The target was the copper chaperone PCu(A)C from Aquabacterium.

Target sequence: MRRHHIAFSIALGLSFSAHAGSGHSHGDAHAVKALHGGVVSEAKHLTFELVPHTDNVTLHVRDHGQPVRAEGGSARLTLLSGAAKSSLDLRPSGVGQLSAPLQQPIAAGSKVVALVKLPGKSPTQVRFAIK

Starting binder sequence: QSEAERIFELFFDLVDEAQKLAEEGKAEEVEEVIRRMRRLAEENPGFRDLFIEHADILPEFLEEAKAAQ

This is the structural model for those sequences.
């Protein structure tokens, strides 16, 4: 049924990015580098970097490389470590960042989804896999 | 793989699918994903907030994707 769509899979990514006509679309390499040693994910022209520390987790948000205004914003993380599900509410903790304390470190292999709400921006959902 | 891990991965797949469908302008299919997320929230109370919060933002994402076209 779908064998004649194989060639279109390659073009599909390019077609969606071609609205810019200039592009490296969602694969834009200059925007993906981690700046804080965290896990990077992109959505809605924003770059998100999640940094799990031992006692703290921080989400950094950049718009075209510039830290966004985090004041007045929030993020909810939902974490799955093995079978254990938990949630954290991050609050602004500095320029371009939101943080929360951790009761225990986030385990390697944990899966995370963030729902990020920033003033003047639409809610954004991003996912991370902790290494 | 636990059932919780399956539900979480199903959530990821639905979010990815809805975002792709929204970027393609397929509003009726996005609405179907929204309804599916709401049903999964009812079937999986421990994941209710996850499914509901993300289902509630999908119409907004669809409108923004269309405006960017």
């Amino acid at each position: 049924m779908r064998r004649h769509h194989i060639a279109f899979s390659i073009a599909l990514g390019l077609s969606f990015s071609a609205h810019a006509g200039s592009g490296h679309s969602h694969g834009d390499a200059h925007a993906v580098k981690a700046l804080h040693g965290g896990v990077v994910s992109e959505a809605k022209h924003l770059t998100f970097e999640l940094v799990p520390h031992t006692d703290n987790v921080t989400l950094h948000v950049r718009d075209h490389g510039q830290p966004v205004r985090a004041e007045g914003g929030s993020a909810r993380l939902t974490l799955l470590s093995g079978a254990a599900k938990s949630s954290l509410d991050l609050r602004p903790s500095g320029v371009g960042q939101l943080s929360a304390p951790l009761q225990q470190p986030i385990a390697a292999g944990s899966k995370v989804v963030a729902l990020v709400k920033l003033p003047g921006k639409s809610p954004t959902q991003v996912r991370f896999a902790i290494k | 793989q636990s059932e919780a891990e399956r539900i979480f991965e199903l959530f990821f797949d639905l979010v990815d699918e809805a975002q792709k469908l929204a970027e393609e302008g397929k509003a009726e299919e996005v609405e179907e994903v929204i309804r599916r997320m709401r049903r999964l929230a009812e079937e999986n109370p421990g994941f209710r907030d996850l499914f509901i919060e993300h289902a509630d933002i999908l119409p907004e994402f669809l409108e923004e994707a269309k405006a960017a076209q």

All structures and binding outcomes described here were computed by a structure prediction model, and none was measured.

## Variant 1: Glu53 to Trp

Binder Glu53, in helix 3, lay against target Arg76 and formed a salt bridge with it. It was changed to Trp, and the predicted outcome for binding was a decline. The complex could not be placed reliably, so loss of the charge pair was only a possible cause. The starting design remained the current lead.

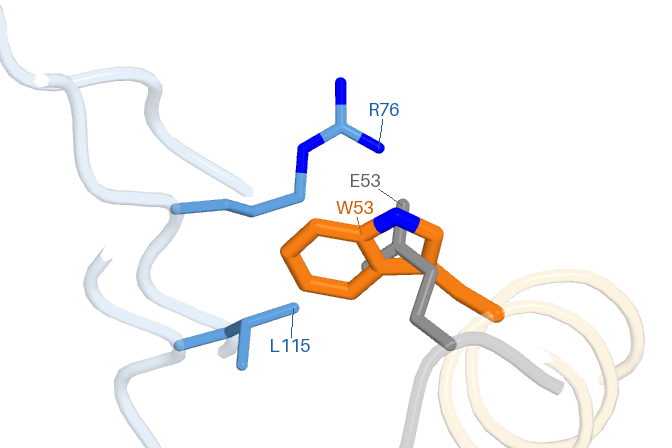
Glu53 to Trp, with the old side chain in gray, the new one in orange, and target Arg76 and Leu115 in blue. Throughout, dashed lines are the polar contacts of just the one model drawn; a bond that most other predictions lack is treated as absent in the text.

## Variant 2: Phe12 to Tyr, Ile57 to Val

Binder Phe12 (helix 1) touched target Val113 and Arg127, while Ile57 (helix 3) touched target Leu115, Pro123 and Gln125. Introduced together, Phe12 to Tyr and Ile57 to Val were a predicted improvement and were carried forward. In a shifted pose, Tyr12 added backbone hydrogen bonds with target strand residues Gln125 and Arg127, and Val57 retained the nonpolar partners Leu115 and Pro123. Binder Asp16 and Gln19 also hydrogen-bonded to target Gln125. This polar network may have helped, although neither mutation was tested alone.

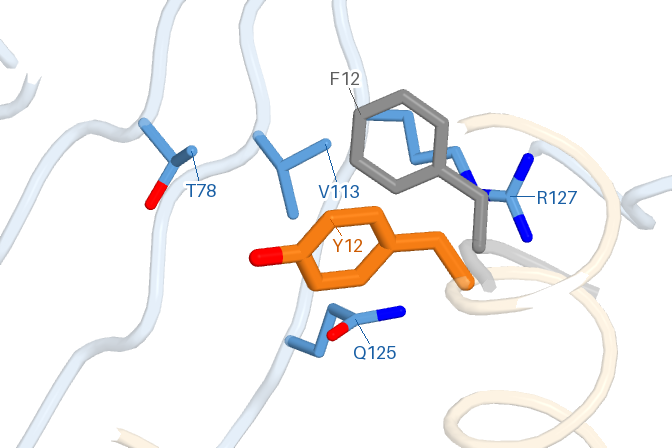
Phe12 to Tyr near target Thr78, Val113, Gln125 and Arg127, with the old binder superposed on the new pose.

## Variant 3: Phe8 to Leu

Binder Phe8, in helix 1, rested on target Thr78, Leu80 and Val113. With Phe8 to Leu, the binder was predicted to hold the target more firmly and became the current lead. Leu8 only grazed target Leu80, Ala83 and Lys85, but binder Tyr12 reached Leu80 and binder Glu53 paired with Lys85. The smaller side chain may have let the binder settle more favorably.

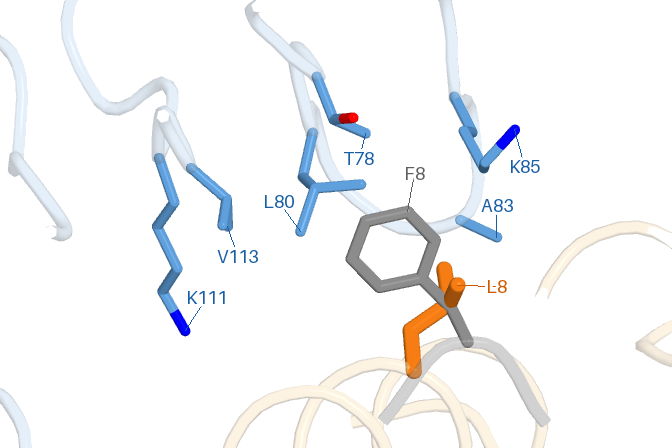
Phe8 to Leu among target Thr78, Leu80, Ala83, Lys85 and Val113.

## Variant 4: Tyr12 to Ile, Asp16 to Gln

Binder Tyr12 packed against target Thr78, Leu80 and Val113; Asp16, one turn along, hydrogen-bonded to target Gln125 and paired with Arg127. They were changed to Ile and Gln, respectively, and predicted binding declined. Ile12 packed only against Val113, and the backbone hydrogen bond and salt bridge to Arg127 both disappeared. Losing the broad aromatic ring probably contributed, though the two effects were not separated.

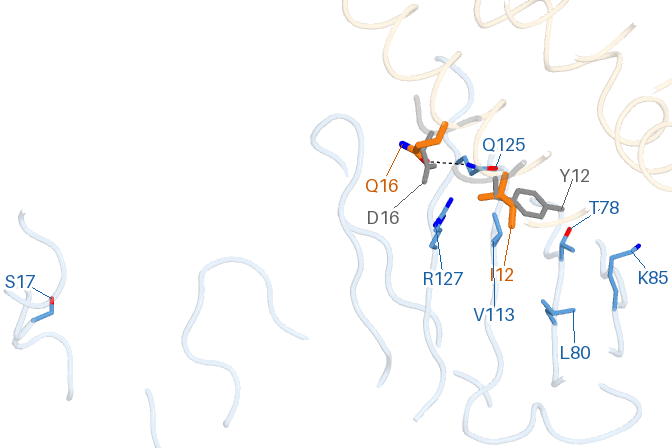
Tyr12 to Ile and Asp16 to Gln near target Thr78, Leu80, Val113, Gln125 and Arg127.

## Variant 5: Asp13 to Glu, Glu23 to Gln

In binder helix 1, Asp13 formed a salt bridge with target Arg127, and Glu23 touched target Lys44. Introduced together, Asp13 to Glu and Glu23 to Gln were a predicted setback. Gln23 kept its contact, but Glu13 hardly met Arg127, which also lost its backbone hydrogen bond with binder Tyr12. The longer acid may have positioned its charge poorly.

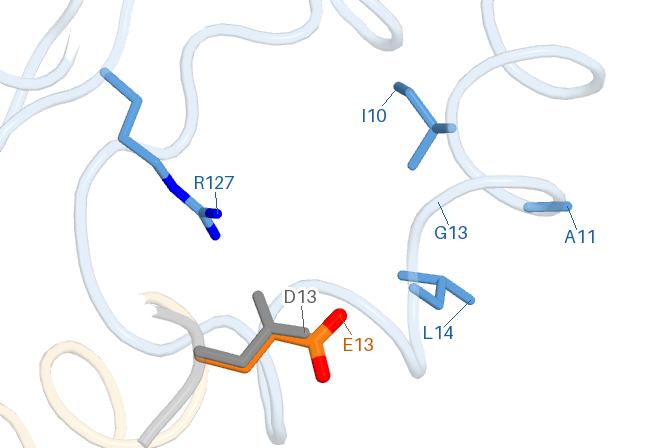
Asp13 to Glu near target Leu14 and Arg127.

## Variant 6: Glu42 to Gly

Binder Glu42, in helix 2, made no consistent contact with the target. With Glu42 to Gly, the binder was predicted to hold the target about as firmly, and the current lead was kept. The pose shifted, but Gly42 also lay outside the interface, which probably explained the tolerance.

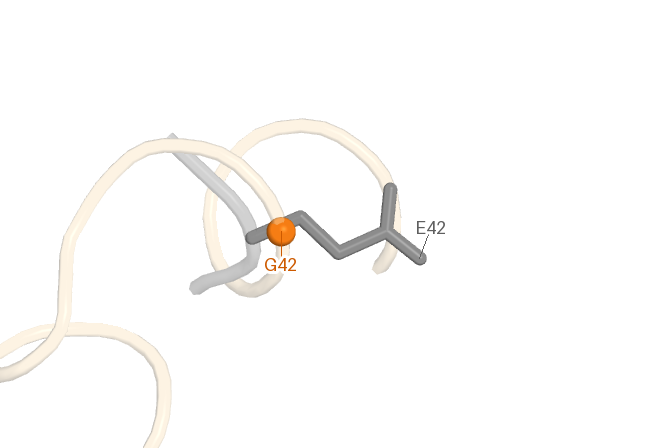
Glu42 to Gly, with the old binder superposed on the new pose and no target residue near enough to draw.

## Variant 7: Asp16 to Met, Glu17 to Leu

Binder Asp16 bonded to target Gln125 and Arg127, whereas its neighbor Glu17 had no stable target partner. They were changed to Met and Leu, respectively; predicted binding was essentially unchanged, and neither was retained. Met16 lay against the same target residues and Leu17 stayed clear, suggesting that packing could replace the polar bonds at position 16.

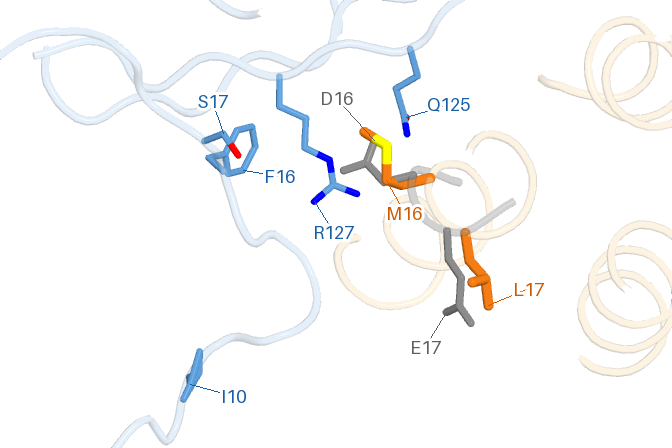
Asp16 to Met and Glu17 to Leu, shown with target Gln125 and Arg127.

## Variant 8: Ala18 to Ile, Leu58 to Phe

Neither binder Ala18 (helix 1) nor Leu58 (helix 3) consistently touched the target. Introduced together, Ala18 to Ile and Leu58 to Phe were a large predicted improvement, and this variant became the current lead. The new residues also lacked stable target contacts, but the pose moved: binder Leu8 packed against target Leu80, and binder Glu53 gained packing and a salt bridge with target Arg76. The larger hydrophobic side chains may have adjusted how the helices fitted together, with the share of each unresolved.

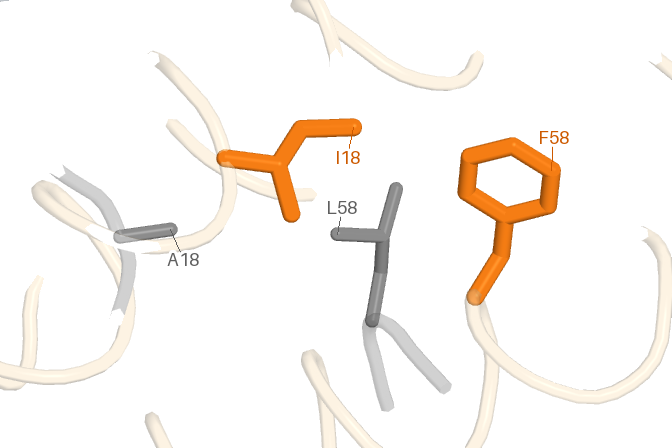
Ala18 to Ile and Leu58 to Phe, with no target residue near enough to draw.

## Variant 9: Val57 to Trp

Binder Val57 touched Pro123 in a target loop. With Val57 to Trp, the binder was predicted to hold the target less firmly than the current lead. Trp57 additionally reached target Leu115, Val116 and Lys117, but binder Glu53 and His54 lost their packing against target Arg76, and the salt bridge there broke. The bulky indole apparently gained local contacts by displacing the rest of helix 3.

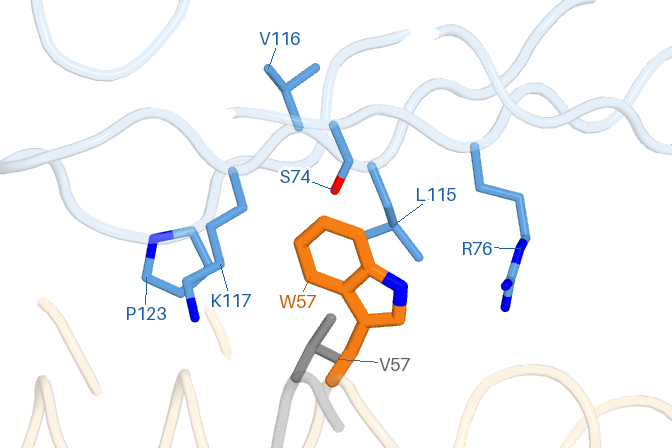
Val57 to Trp near target Arg76, Leu115, Val116, Lys117 and Pro123.

## Variant 10: Val15 to Glu

Binder Val15, in helix 1, sat against target Gln125. It was changed to Glu, and the predicted outcome was a steep decline. Glu15 scarcely engaged Gln125, and binder Glu53 and His54 no longer packed against target Arg76. A carboxylate was probably costly to strip of water so near the nonpolar target Leu115.

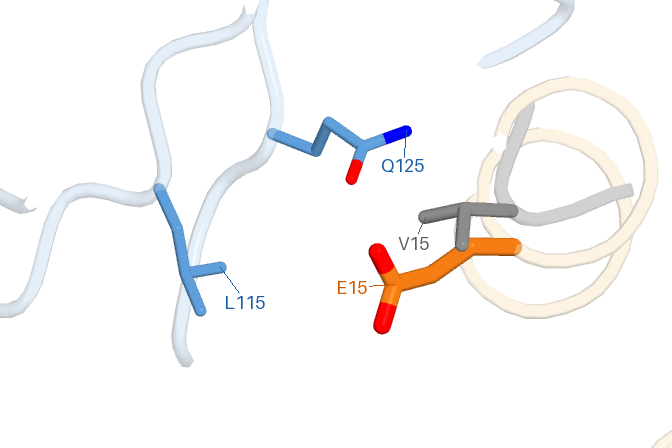
Val15 to Glu beside target Leu115 and Gln125.

## Variant 11: Val15 to Asn

Binder Val15 to Asn put an uncharged amide where valine had touched target Gln125. The mutation was a large predicted setback. Asn15 both packed against Gln125 and hydrogen-bonded to it, while binder His54 lost target Arg76. The new bond seemingly did not compensate for removing a nonpolar side chain.

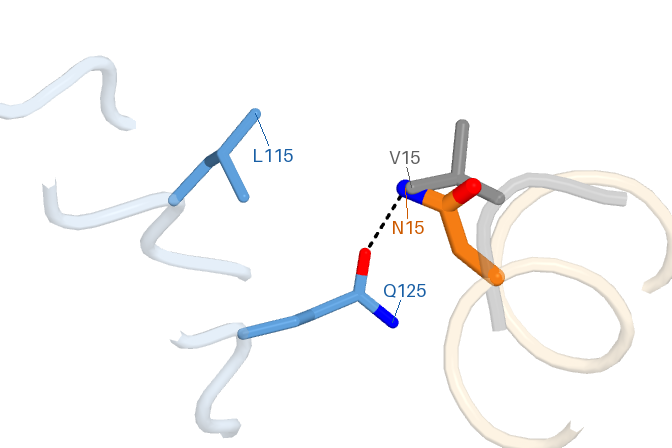
Val15 to Asn beside target Leu115 and Gln125.

## Variant 12: Tyr12 to Val, Val15 to Leu

Binder Tyr12 hydrogen-bonded to target Thr78 and covered Thr78, Val113 and Gln125, the last shared with binder Val15. With Tyr12 to Val and Val15 to Leu, the binder was predicted to hold the target less firmly. Leu15 added target Leu115, but Val12 lost Thr78 and the backbone hydrogen bond with target Arg127. As in variant 4, ring removal was a plausible but unisolated cause.

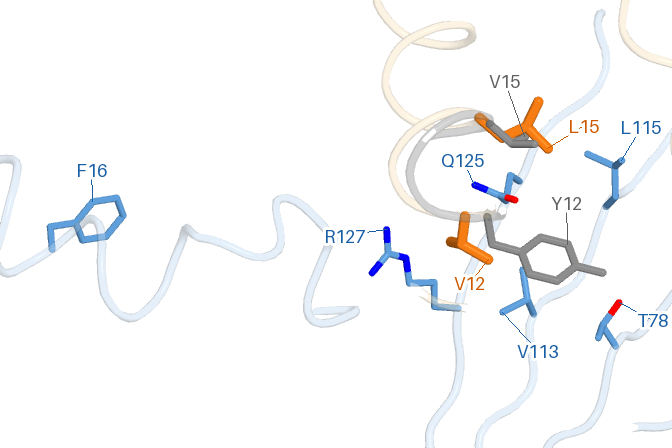
Tyr12 to Val and Val15 to Leu near target Thr78, Val113, Leu115, Gln125 and Arg127.

## Variant 13: Glu9 to Asp, Tyr12 to Phe

In binder helix 1, Glu9 touched target Leu14 and Tyr12 hydrogen-bonded to target Thr78. They were changed to Asp and Phe, respectively; predicted binding was about the same, and the current lead stood. Asp9 formed a salt bridge with target Lys111, while Phe12 preserved the ring packing and backbone hydrogen bonds. The hydroxyl thus appeared dispensable, although new charge pairs may have offset both its loss and that of the bridge from binder Glu53 to target Arg76.

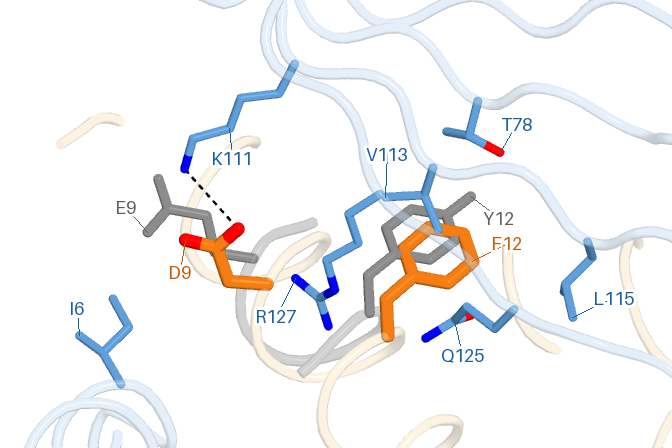
Glu9 to Asp and Tyr12 to Phe near target Thr78, Lys111, Val113 and Gln125.

## Variant 14: Asp13 to Glu, Ala27 to Leu

Binder Asp13 paired with target Arg127, while Ala27 (helix 2) had no regular target contact. Introduced together, Asp13 to Glu and Ala27 to Leu were a predicted setback. Glu13 lost the salt bridge and instead touched the target's Phe8; Leu27 stayed outside the interface. The parallel with variant 5 implicated the longer acid, although it was never tested alone.

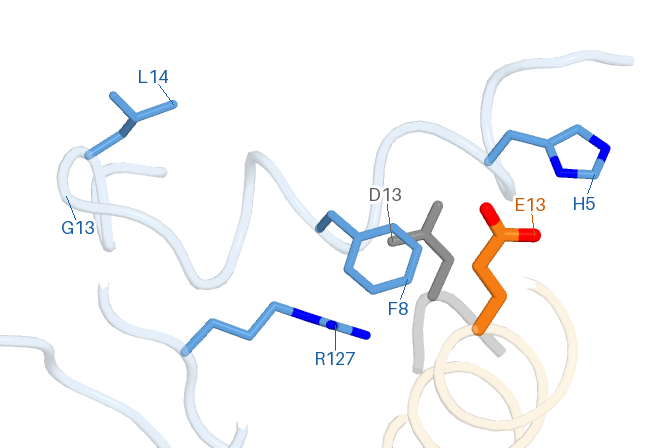
Asp13 to Glu near target Phe8, Leu14 and Arg127.

## Variant 15: Val15 to Ser

Binder Val15, which rested on target Gln125, was replaced by Ser. With this mutation, the binder was predicted to hold the target less firmly. Ser15 exchanged packing for a hydrogen bond to Gln125, and binder His54 lost target Arg76 and Leu115. Even a small polar group appeared to suit this site less well than valine.

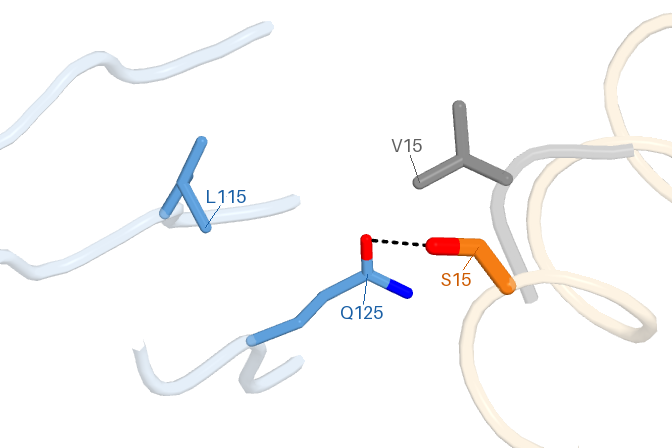
Val15 to Ser beside target Leu115 and Gln125.

## Variant 16: Tyr12 to Trp, Glu53 to Pro

Binder Tyr12 covered target Thr78, Val113 and Gln125, and binder Glu53 bonded to target Arg76, Lys85 and Ser87. They were changed to Trp and Pro, respectively, and predicted binding fell sharply. Trp12 kept most of the tyrosine's contacts, whereas Pro53 only brushed Arg76. Proline, which removes the charge and can distort a helix, was the likelier cause, though Trp12 could not be excluded.

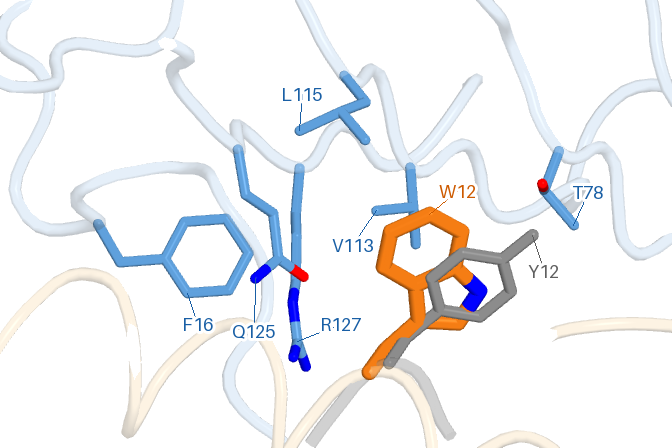
Tyr12 to Trp near target Thr78, Val113, Leu115, Gln125 and Arg127.

## Variant 17: Leu8 to Phe, Val57 to Asn

Binder Leu8 touched target Leu80 and Lys85, and binder Val57 touched target Pro123. Introduced together, Leu8 to Phe and Val57 to Asn were a large predicted setback. The restored ring met target Thr78, Leu80 and Val113, while Asn57 left Pro123 for target Leu115 and a hydrogen bond to Lys117. Binder Asp56 lost its salbridge with Lys117, and helix 3 lost packing against target Arg76. Reversing variant 3 and making position 57 polar may both have contributed.

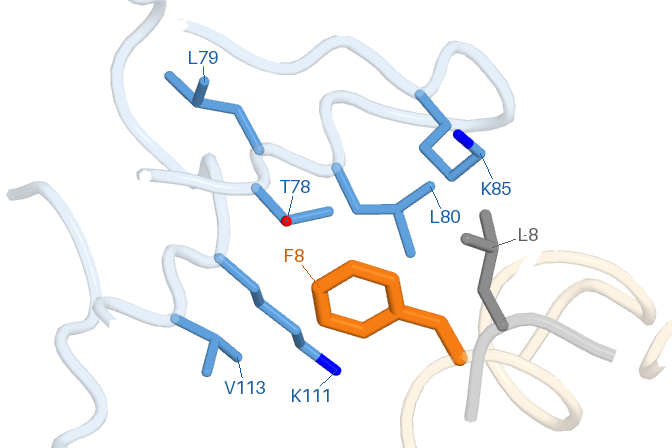
Leu8 to Phe among target Thr78, Leu80, Lys85 and Val113.

## Final design and predicted preferences

The best design was variant 8, predicted to bind far better than the start. It carried Phe8 to Leu, Phe12 to Tyr, Ala18 to Ile, Ile57 to Val and Leu58 to Phe.

Final binder sequence: QSEAERILELFYDLVDEIQKLAEEGKAEEVEEVIRRMRRLAEENPGFRDLFIEHADVFPEFLEEAKAAQ

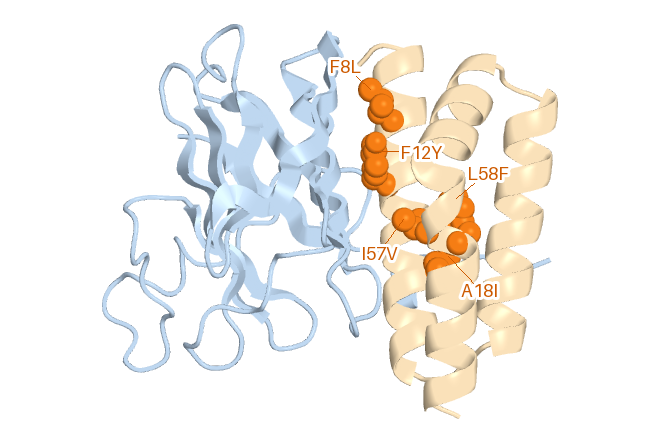
The final complex, with the target in pale blue, the binder in pale orange and side chains differing from the start as orange spheres.

In binder helix 1, the predictions favored Leu over Phe at position 8, Tyr or Phe at 12 over target Thr78 and Val113, nonpolar Val at 15 against target Gln125, and the short Asp at 13 opposite target Arg127. Position 16 accepted Asp or Met. In helix 3, they favored Glu at 53, facing target Arg76 and Lys85, and compact, nonpolar Val at 57 against target Pro123. Away from the interface, they favored Ile18 and Phe58 as a pair.

The predictions argued against polar residues at binder position 15 and Trp at 53 or 57 and, from paired mutations only, against Ile or Val at 12, Glu at 13, Pro at 53 and Asn at 57. They did not reward extra local contacts that came with lost packing between helix 3 and target Arg76.